# A minibinder at the surface of a CENP-V/GFA domain

The starting design is an 80-residue helical minibinder that rests its second, third and fourth helices, and the loop joining the last two, against a CENP-V/GFA domain-containing protein from Hyphomicrobiales.

Target sequence: MLRGSCHCGAVKFEFRENPEWLTECNCSACRRYGTIWAHGSPRNVTIEKAPDATFTYVWGDKMIAFHTCKTCGNTTHWSDLDEDYDRMAVNTRLVPFEDVKDIPIRHLDGADTGQFLD

Starting design: GVEERERALLALSAKERFRALAKFAADIKARYKGLMSEADWREYRELESSLGALAPHDLSEGISRQLFRSLSGVVERALQ

This is the structural model for those sequences.
Amino acid sequence: MLRGSCHCGAVKFEFRENPEWLTECNCSACRRYGTIWAHGSPRNVTIEKAPDATFTYVWGDKMIAFHTCKTCGNTTHWSDLDEDYDRMAVNTRLVPFEDVKDIPIRHLDGADTGQFLD
Amino acid sequence: GVEERERALLALSAKERFRALAKFAADIKARYKGLMSEADWREYRELESSLGALAPHDLSEGISRQLFRSLSGVVERALQ
Repeated sequence: MLRGSCHCGAVKFEFRENPEWLTECNCSACRRYGTIWAHGSPRNVTIEKAPDATFTYVWGDKMIAFHTCKTCGNTTHWSDLDEDYDRMAVNTRLVPFEDVKDIPIRHLDGADTGQFLD
Repeated sequence: GVEERERALLALSAKERFRALAKFAADIKARYKGLMSEADWREYRELESSLGALAPHDLSEGISRQLFRSLSGVVERALQ
């Protein structure tokens, strides 16, 4: 289980899965956010925030939304806009380092091949 | 053949390409898991994981082509 929050505390999450690895994607959006994702099911993740605590960024074919805290600017998670797809991710940069330091980070080539480099 | 399927895939929107690739990956697992070598099963698991981690807006025509070709390669080797 991983617990994280944005810097100001307005957005908190509980990720109730045990990821074998974390993902750093090099696609244009992810590299600019500087995020390290734990991918999981929305059924296993609780996001605690006021309804308007985040703004969203939707790009391209408008399939997912990136959430960013309006107060402190931290990007916290992304969610699929299509309810038929059971996927989301939380930004583990927001999890205490001690809780993630031993989880390997793998590098997804989202910019080119769509495959892990390692 | 495979080239025609690839062309048909690339004509789809990113959302539709993701759905088609997810279905293709699921069909491969259901039909060919028992025919894969350990190395091909490992490659399949990596492709399945990467597809699950990609956002549809990251699913360019180029990435779609690479995923399709890699999945097709696993099938071709399983049938040899």

Every structure and outcome here reflects a computer model's reading of the interface, not an experiment.

Binder Arg19 and Glu46 form salt bridges with target Asp82 and Arg106, respectively, while the loop lies against largely hydrophobic side chains. Each candidate mutates the baseline, the best binder so far, and its mutations carry forward only if it becomes the new baseline.

## Helix 3, the loop and their neighbors

What follows from changing leucine 51, which only grazes target Arg87, to phenylalanine?

Prediction: Binding is expected to stay about the same, so the baseline stands. The ring also just brushes Arg87, suggesting that either large hydrophobic residue serves.

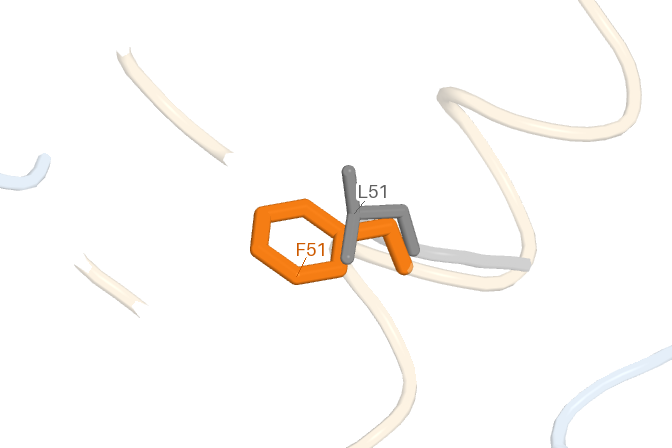
Leucine 51 to phenylalanine, with the old side chain gray and the new orange; target residues, blue elsewhere, are too distant to appear. These views use one predicted model apiece and draw its polar contacts as dashes; the description keeps to bonds found in a majority of the models.

What about serine 50 to threonine with leucine 54 to phenylalanine? The serine hydrogen-bonds to the target's Gly114 backbone and touches Phe116; the leucine rests on target Leu108 and Gly114.

Prediction: The pair is predicted to weaken binding. The binder cannot be placed reliably, so contacts offer no explanation.

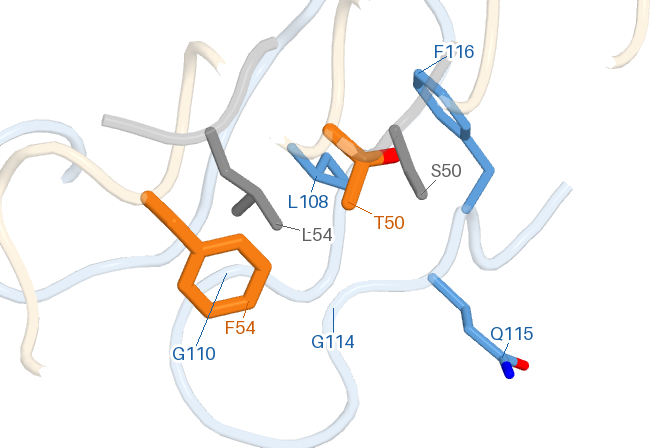
Serine 50 to threonine and leucine 54 to phenylalanine, near target Leu108, Gly114 and Phe116.

How do lysine 15 to serine, leucine 54 to isoleucine and isoleucine 63 to leucine fare together? On the target, the lysine touches Met63, the leucine Leu108 and Gly114, and the isoleucine Asp112 through Gly114.

Prediction: They are predicted to destabilize the complex severely. No dependable arrangement emerges to show why.

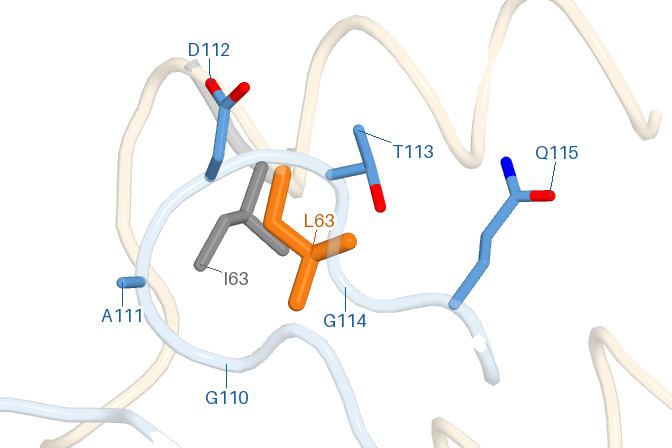
Isoleucine 63 to leucine, overlaid on the baseline pose beside target Asp112, Thr113 and Gly114.

What comes of alanine 22 to valine, proline 56 to arginine and glycine 62 to asparagine? Only the proline has steady contacts, with target Met63 and Arg87.

Prediction: This candidate is predicted to bind far better and becomes the baseline. The valine meets target Tyr85, the arginine keeps target Met63 and adds a salt bridge to Asp80, and the asparagine hydrogen-bonds to target Asp112 through both its backbone and side chain. Partnering these acidic groups probably helps, though no single mutation can be credited.

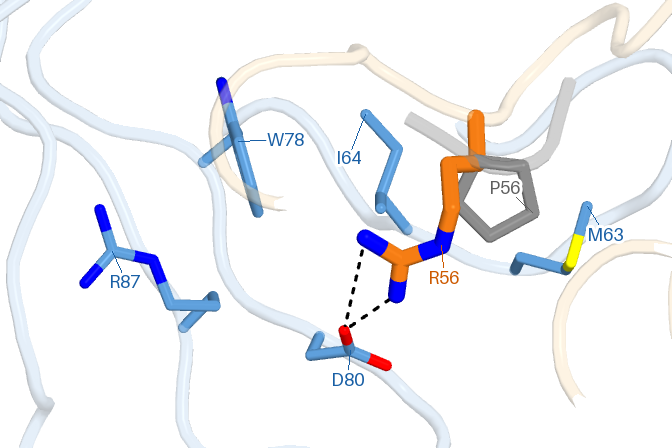
Proline 56 to arginine, among target Met63, Trp78, Asp80 and Arg87.

What about arginine 56 to glutamate with histidine 57 to tryptophan? The arginine engages target Met63 and Asp80; the histidine touches target Cys27, Ala29, Trp59 and Phe66 and shares a backbone hydrogen bond with Asp61.

Prediction: The change is computed to be unfavorable. Both new residues touch target Trp59 and the tryptophan keeps Phe66, but the salt bridge and backbone bond disappear. A negative charge probably suits the neighborhood of target Asp80 poorly.

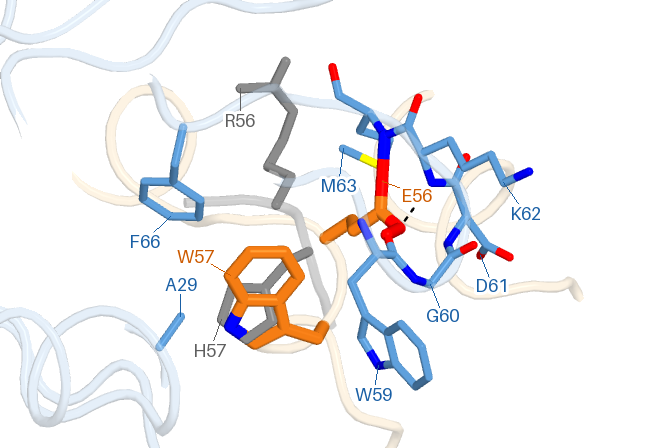
Arginine 56 to glutamate and histidine 57 to tryptophan, near target Trp59, Asp61 and Phe66.

What is the effect of glycine 52 to aspartate, where the backbone hydrogen-bonds to target Arg87?

Prediction: It is predicted to impair binding. The aspartate trades that bond for a salt bridge with Arg87, which may not repay the cost of fitting a charged side chain where there was none.

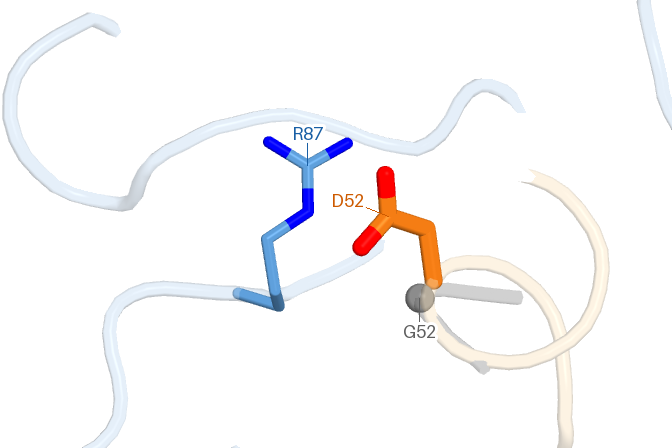
Glycine 52 to aspartate, beside target Arg87.

And leucine 59 to phenylalanine? The leucine lies against target Met63, and its backbone hydrogen-bonds to target Asp61.

Prediction: This mutation is predicted to strengthen binding and joins the baseline. Both contacts persist, and the ring may fit Met63 better, since aromatic groups often pair well with methionine.

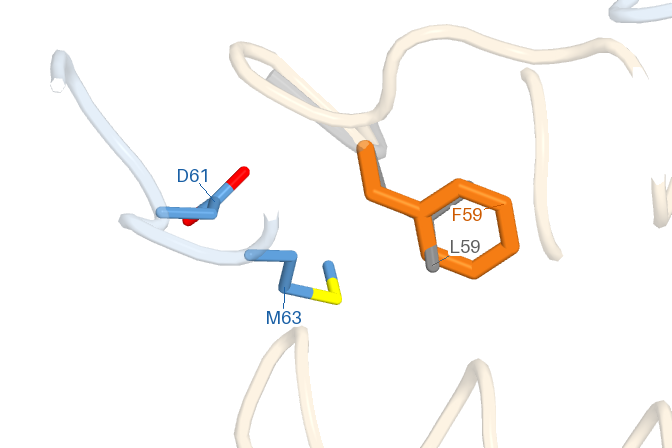
Leucine 59 to phenylalanine, with target Asp61 and Met63.

How does leucine 54 to phenylalanine fare with isoleucine 63 to phenylalanine? The leucine covers target Leu108 and Gly114, the isoleucine target Thr113 and Gly114.

Prediction: The candidate is predicted to bind much worse. Binder Phe63 additionally reaches target Gly110, but binder Phe54 has no lasting contact, suggesting that a ring fits the leucine's site poorly.

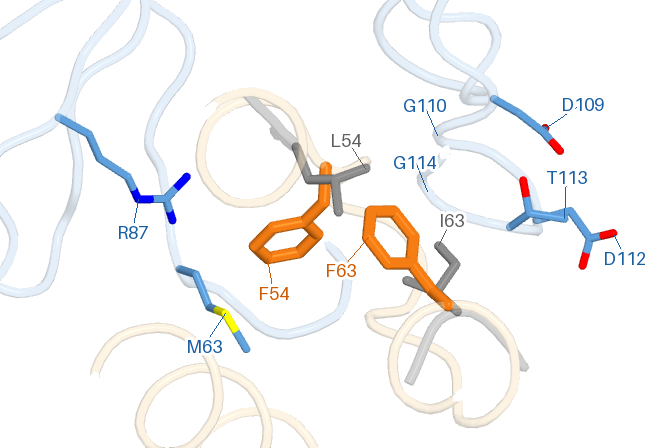
Leucine 54 and isoleucine 63 to phenylalanine, near target Gly110, Thr113 and Gly114.

## Helix 2 and the adjoining helices

What happens with phenylalanine 18 to serine, arginine 19 to glutamate and leucine 47 to isoleucine? On the target, the ring touches Met63 and Tyr85, the arginine pairs with Asp82, and the leucine meets Gln115.

Prediction: Together they are predicted to weaken binding sharply. The serine and isoleucine lose steady contact, and the glutamate merely skims target Tyr85. Lost packing and the reversed charge may both contribute.

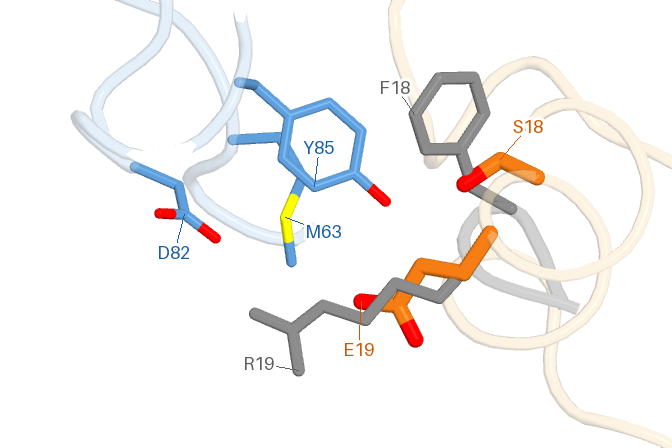
Phenylalanine 18 to serine and arginine 19 to glutamate, with target Met63, Asp82 and Tyr85.

What about leucine 51 to asparagine, where the leucine now lightly brushes target Tyr85?

Prediction: This is computed to be highly unfavorable. The asparagine holds no steady contact, and binder Leu47, Ala55 and Arg56 lose packing against the target. Since phenylalanine is tolerated here, hydrophobic bulk may support the binder's own shape.

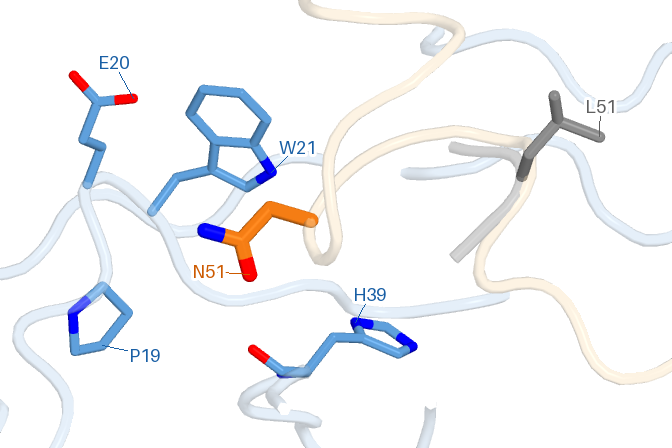
Leucine 51 to asparagine, with the old binder overlaid on the new pose near target Trp21 and His39.

What does arginine 19 to histidine do at the salt bridge to target Asp82?

Prediction: It is predicted to impair binding greatly. Histidine touches and hydrogen-bonds to target Tyr85 instead. Shorter and mostly uncharged, it apparently cannot replace the lost ion pair.

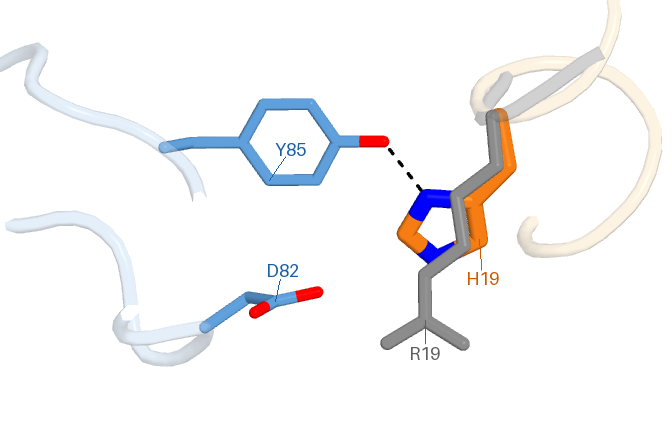
Arginine 19 to histidine, with target Asp82 and Tyr85.

How do phenylalanine 18 to methionine, leucine 51 to isoleucine and glutamine 66 to isoleucine combine? The ring touches target Met63 and Tyr85, and the leucine grazes Tyr85. The glutamine meets target Thr113, and its backbone hydrogen-bonds to Gln115.

Prediction: The trio is predicted to destabilize the complex substantially. The methionine keeps the ring's partners, binder Ile51 skims target Arg87, and binder Ile66 rests on target Thr113 and Gln115. These contacts do not readily explain so large a drop.

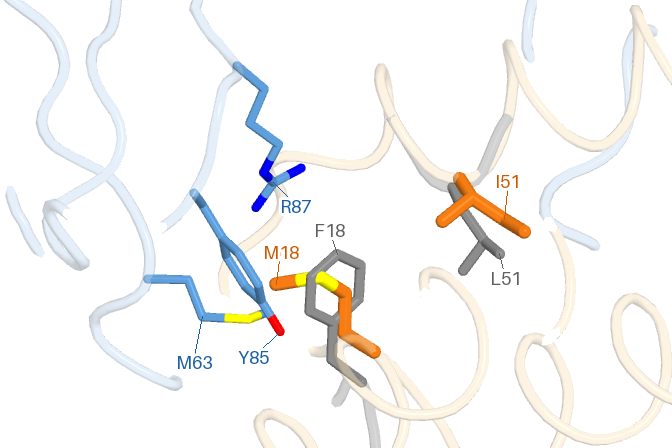
Phenylalanine 18 to methionine and leucine 51 to isoleucine, near target Met63, Tyr85 and Arg87.

## Helix 4 and the wider interface

What does glutamine 66 to isoleucine do alone, next to target Thr113 and Gln115?

Prediction: It is computed to be roughly neutral and is not kept. Packing against Gln115 replaces the backbone hydrogen bond. The preceding loss therefore probably involves binder position 18, 51 or both.

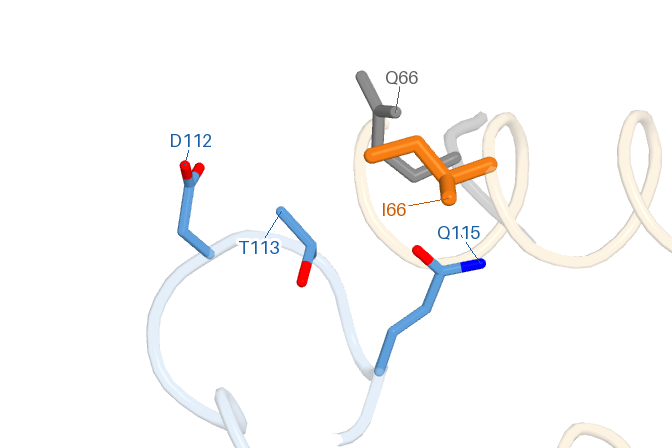
Glutamine 66 to isoleucine, with target Asp112, Thr113 and Gln115.

What follows from alanine 14 to phenylalanine, leucine 47 to arginine and glycine 52 to leucine? On the target, the alanine touches Asp61 and the leucine Gln115, while the glycine brushes His39, Trp78, Tyr85 and Arg87.

Prediction: This candidate is predicted to bind far worse. The ring adds target Met63, the arginine hydrogen-bonds to Gln115, and the new leucine only grazes Arg87. Binder Arg56 loses its salt bridge to target Asp80, so the added bulk may displace the loop.

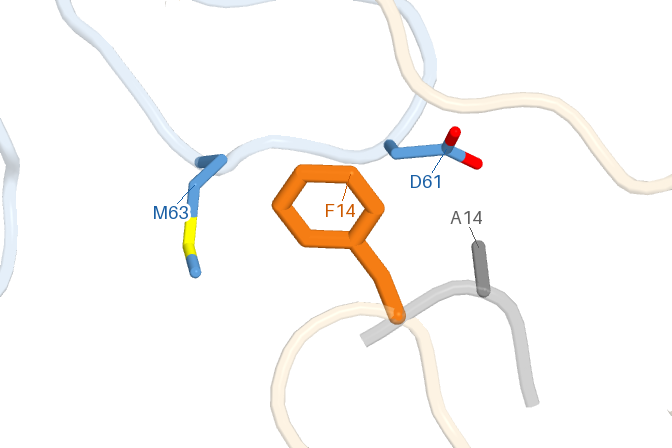
Alanine 14 to phenylalanine, beside target Asp61 and Met63.

What about serine 50 to alanine with glutamine 66 to serine? The serine hydrogen-bonds to the target's Gly114 backbone and touches Phe116; the glutamine contacts target Thr113 and Gln115.

Prediction: The pair is predicted to stabilize the complex and enters the baseline. The alanine keeps only Phe116, while binder Ser66 adds hydrogen bonds to the target's Thr113 backbone and to Gln115. These may outweigh the lost bond, though neither mutation is tested alone.

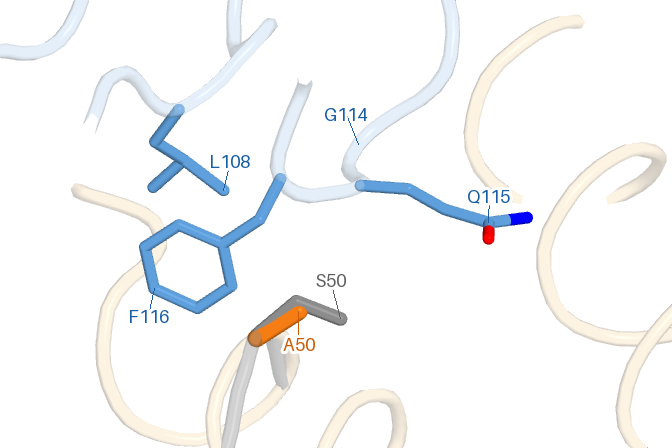
Serine 50 to alanine, near target Gly114, Gln115 and Phe116.

## The loop and its flanks

How does leucine 51 to alanine fare with leucine 54 to phenylalanine? The first leucine skims target Tyr85; the second sits on target Leu108 and Gly114.

Prediction: The combination is computed to be strongly unfavorable. The alanine still skims Tyr85, and the ring keeps Leu108 but loses Gly114. Reduced hydrophobic support and a poorer fit are both plausible causes.

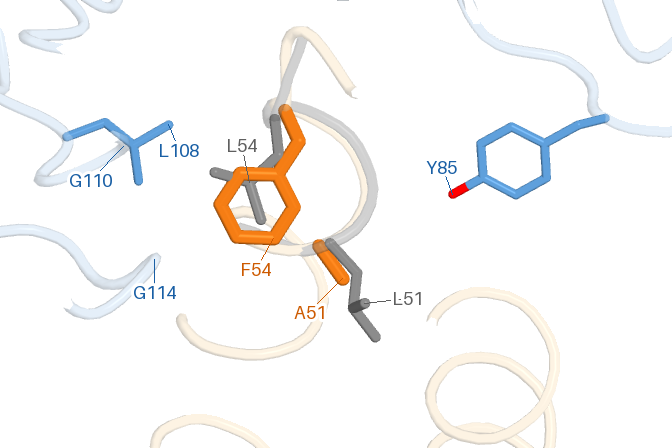
Leucine 51 to alanine and leucine 54 to phenylalanine, near target Tyr85, Leu108 and Gly114.

What comes of lysine 15 to glutamate, phenylalanine 18 to tyrosine and histidine 57 to phenylalanine? On the target, the lysine touches Met63, the phenylalanine Met63 and Tyr85, and the histidine's ring Cys27, Ala29 and Phe66.

Prediction: These mutations are predicted to weaken binding. The glutamate sits near target Asp82, and the tyrosine loses Met63. Binder Phe57 gains target Tyr57, Trp59 and Ile64 but leaves Cys27. Repulsion between the acids may help outweigh the added packing.

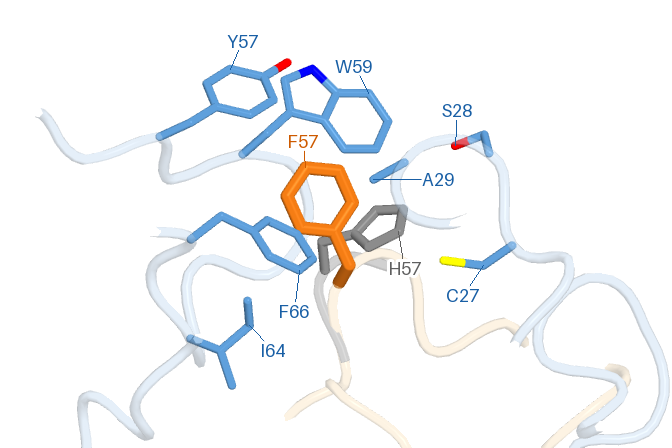
Histidine 57 to phenylalanine, among target Cys27, Ala29, Tyr57, Trp59 and Phe66.

## The whole interface

The best design, predicted to bind far better than the start, carries alanine 22 to valine, serine 50 to alanine, proline 56 to arginine, leucine 59 to phenylalanine, glycine 62 to asparagine and glutamine 66 to serine. Its interface is modelled with confidence.

Final design: GVEERERALLALSAKERFRALVKFAADIKARYKGLMSEADWREYRELESALGALARHDFSENISRSLFRSLSGVVERALQ

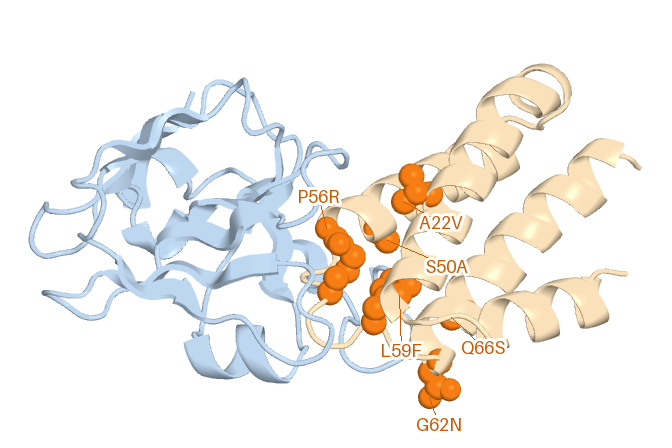
The final complex, with the target pale blue, the binder pale orange and side chains that differ from the start as orange spheres.

The predictions favor arginines at binder positions 19 and 56, facing target Asp82 and Asp80. They favor hydrophobic cover for target Met63 and Tyr85, supplied by binder Phe18, Val22 and Phe59. Along the target's Asp112 to Phe116 stretch, they favor short hydrogen-bonding residues at binder positions 62 and 66, alongside Ala50, Leu54 and Ile63. Binder position 51 appears to need a large hydrophobic side chain despite hardly meeting the target.

Single mutations argue against histidine at binder position 19, asparagine at 51 and aspartate at 52. Less directly, because the evidence comes from combinations, the predictions also disfavor replacing binder Leu54 or His57 and placing acids at positions 15, 19 or 56.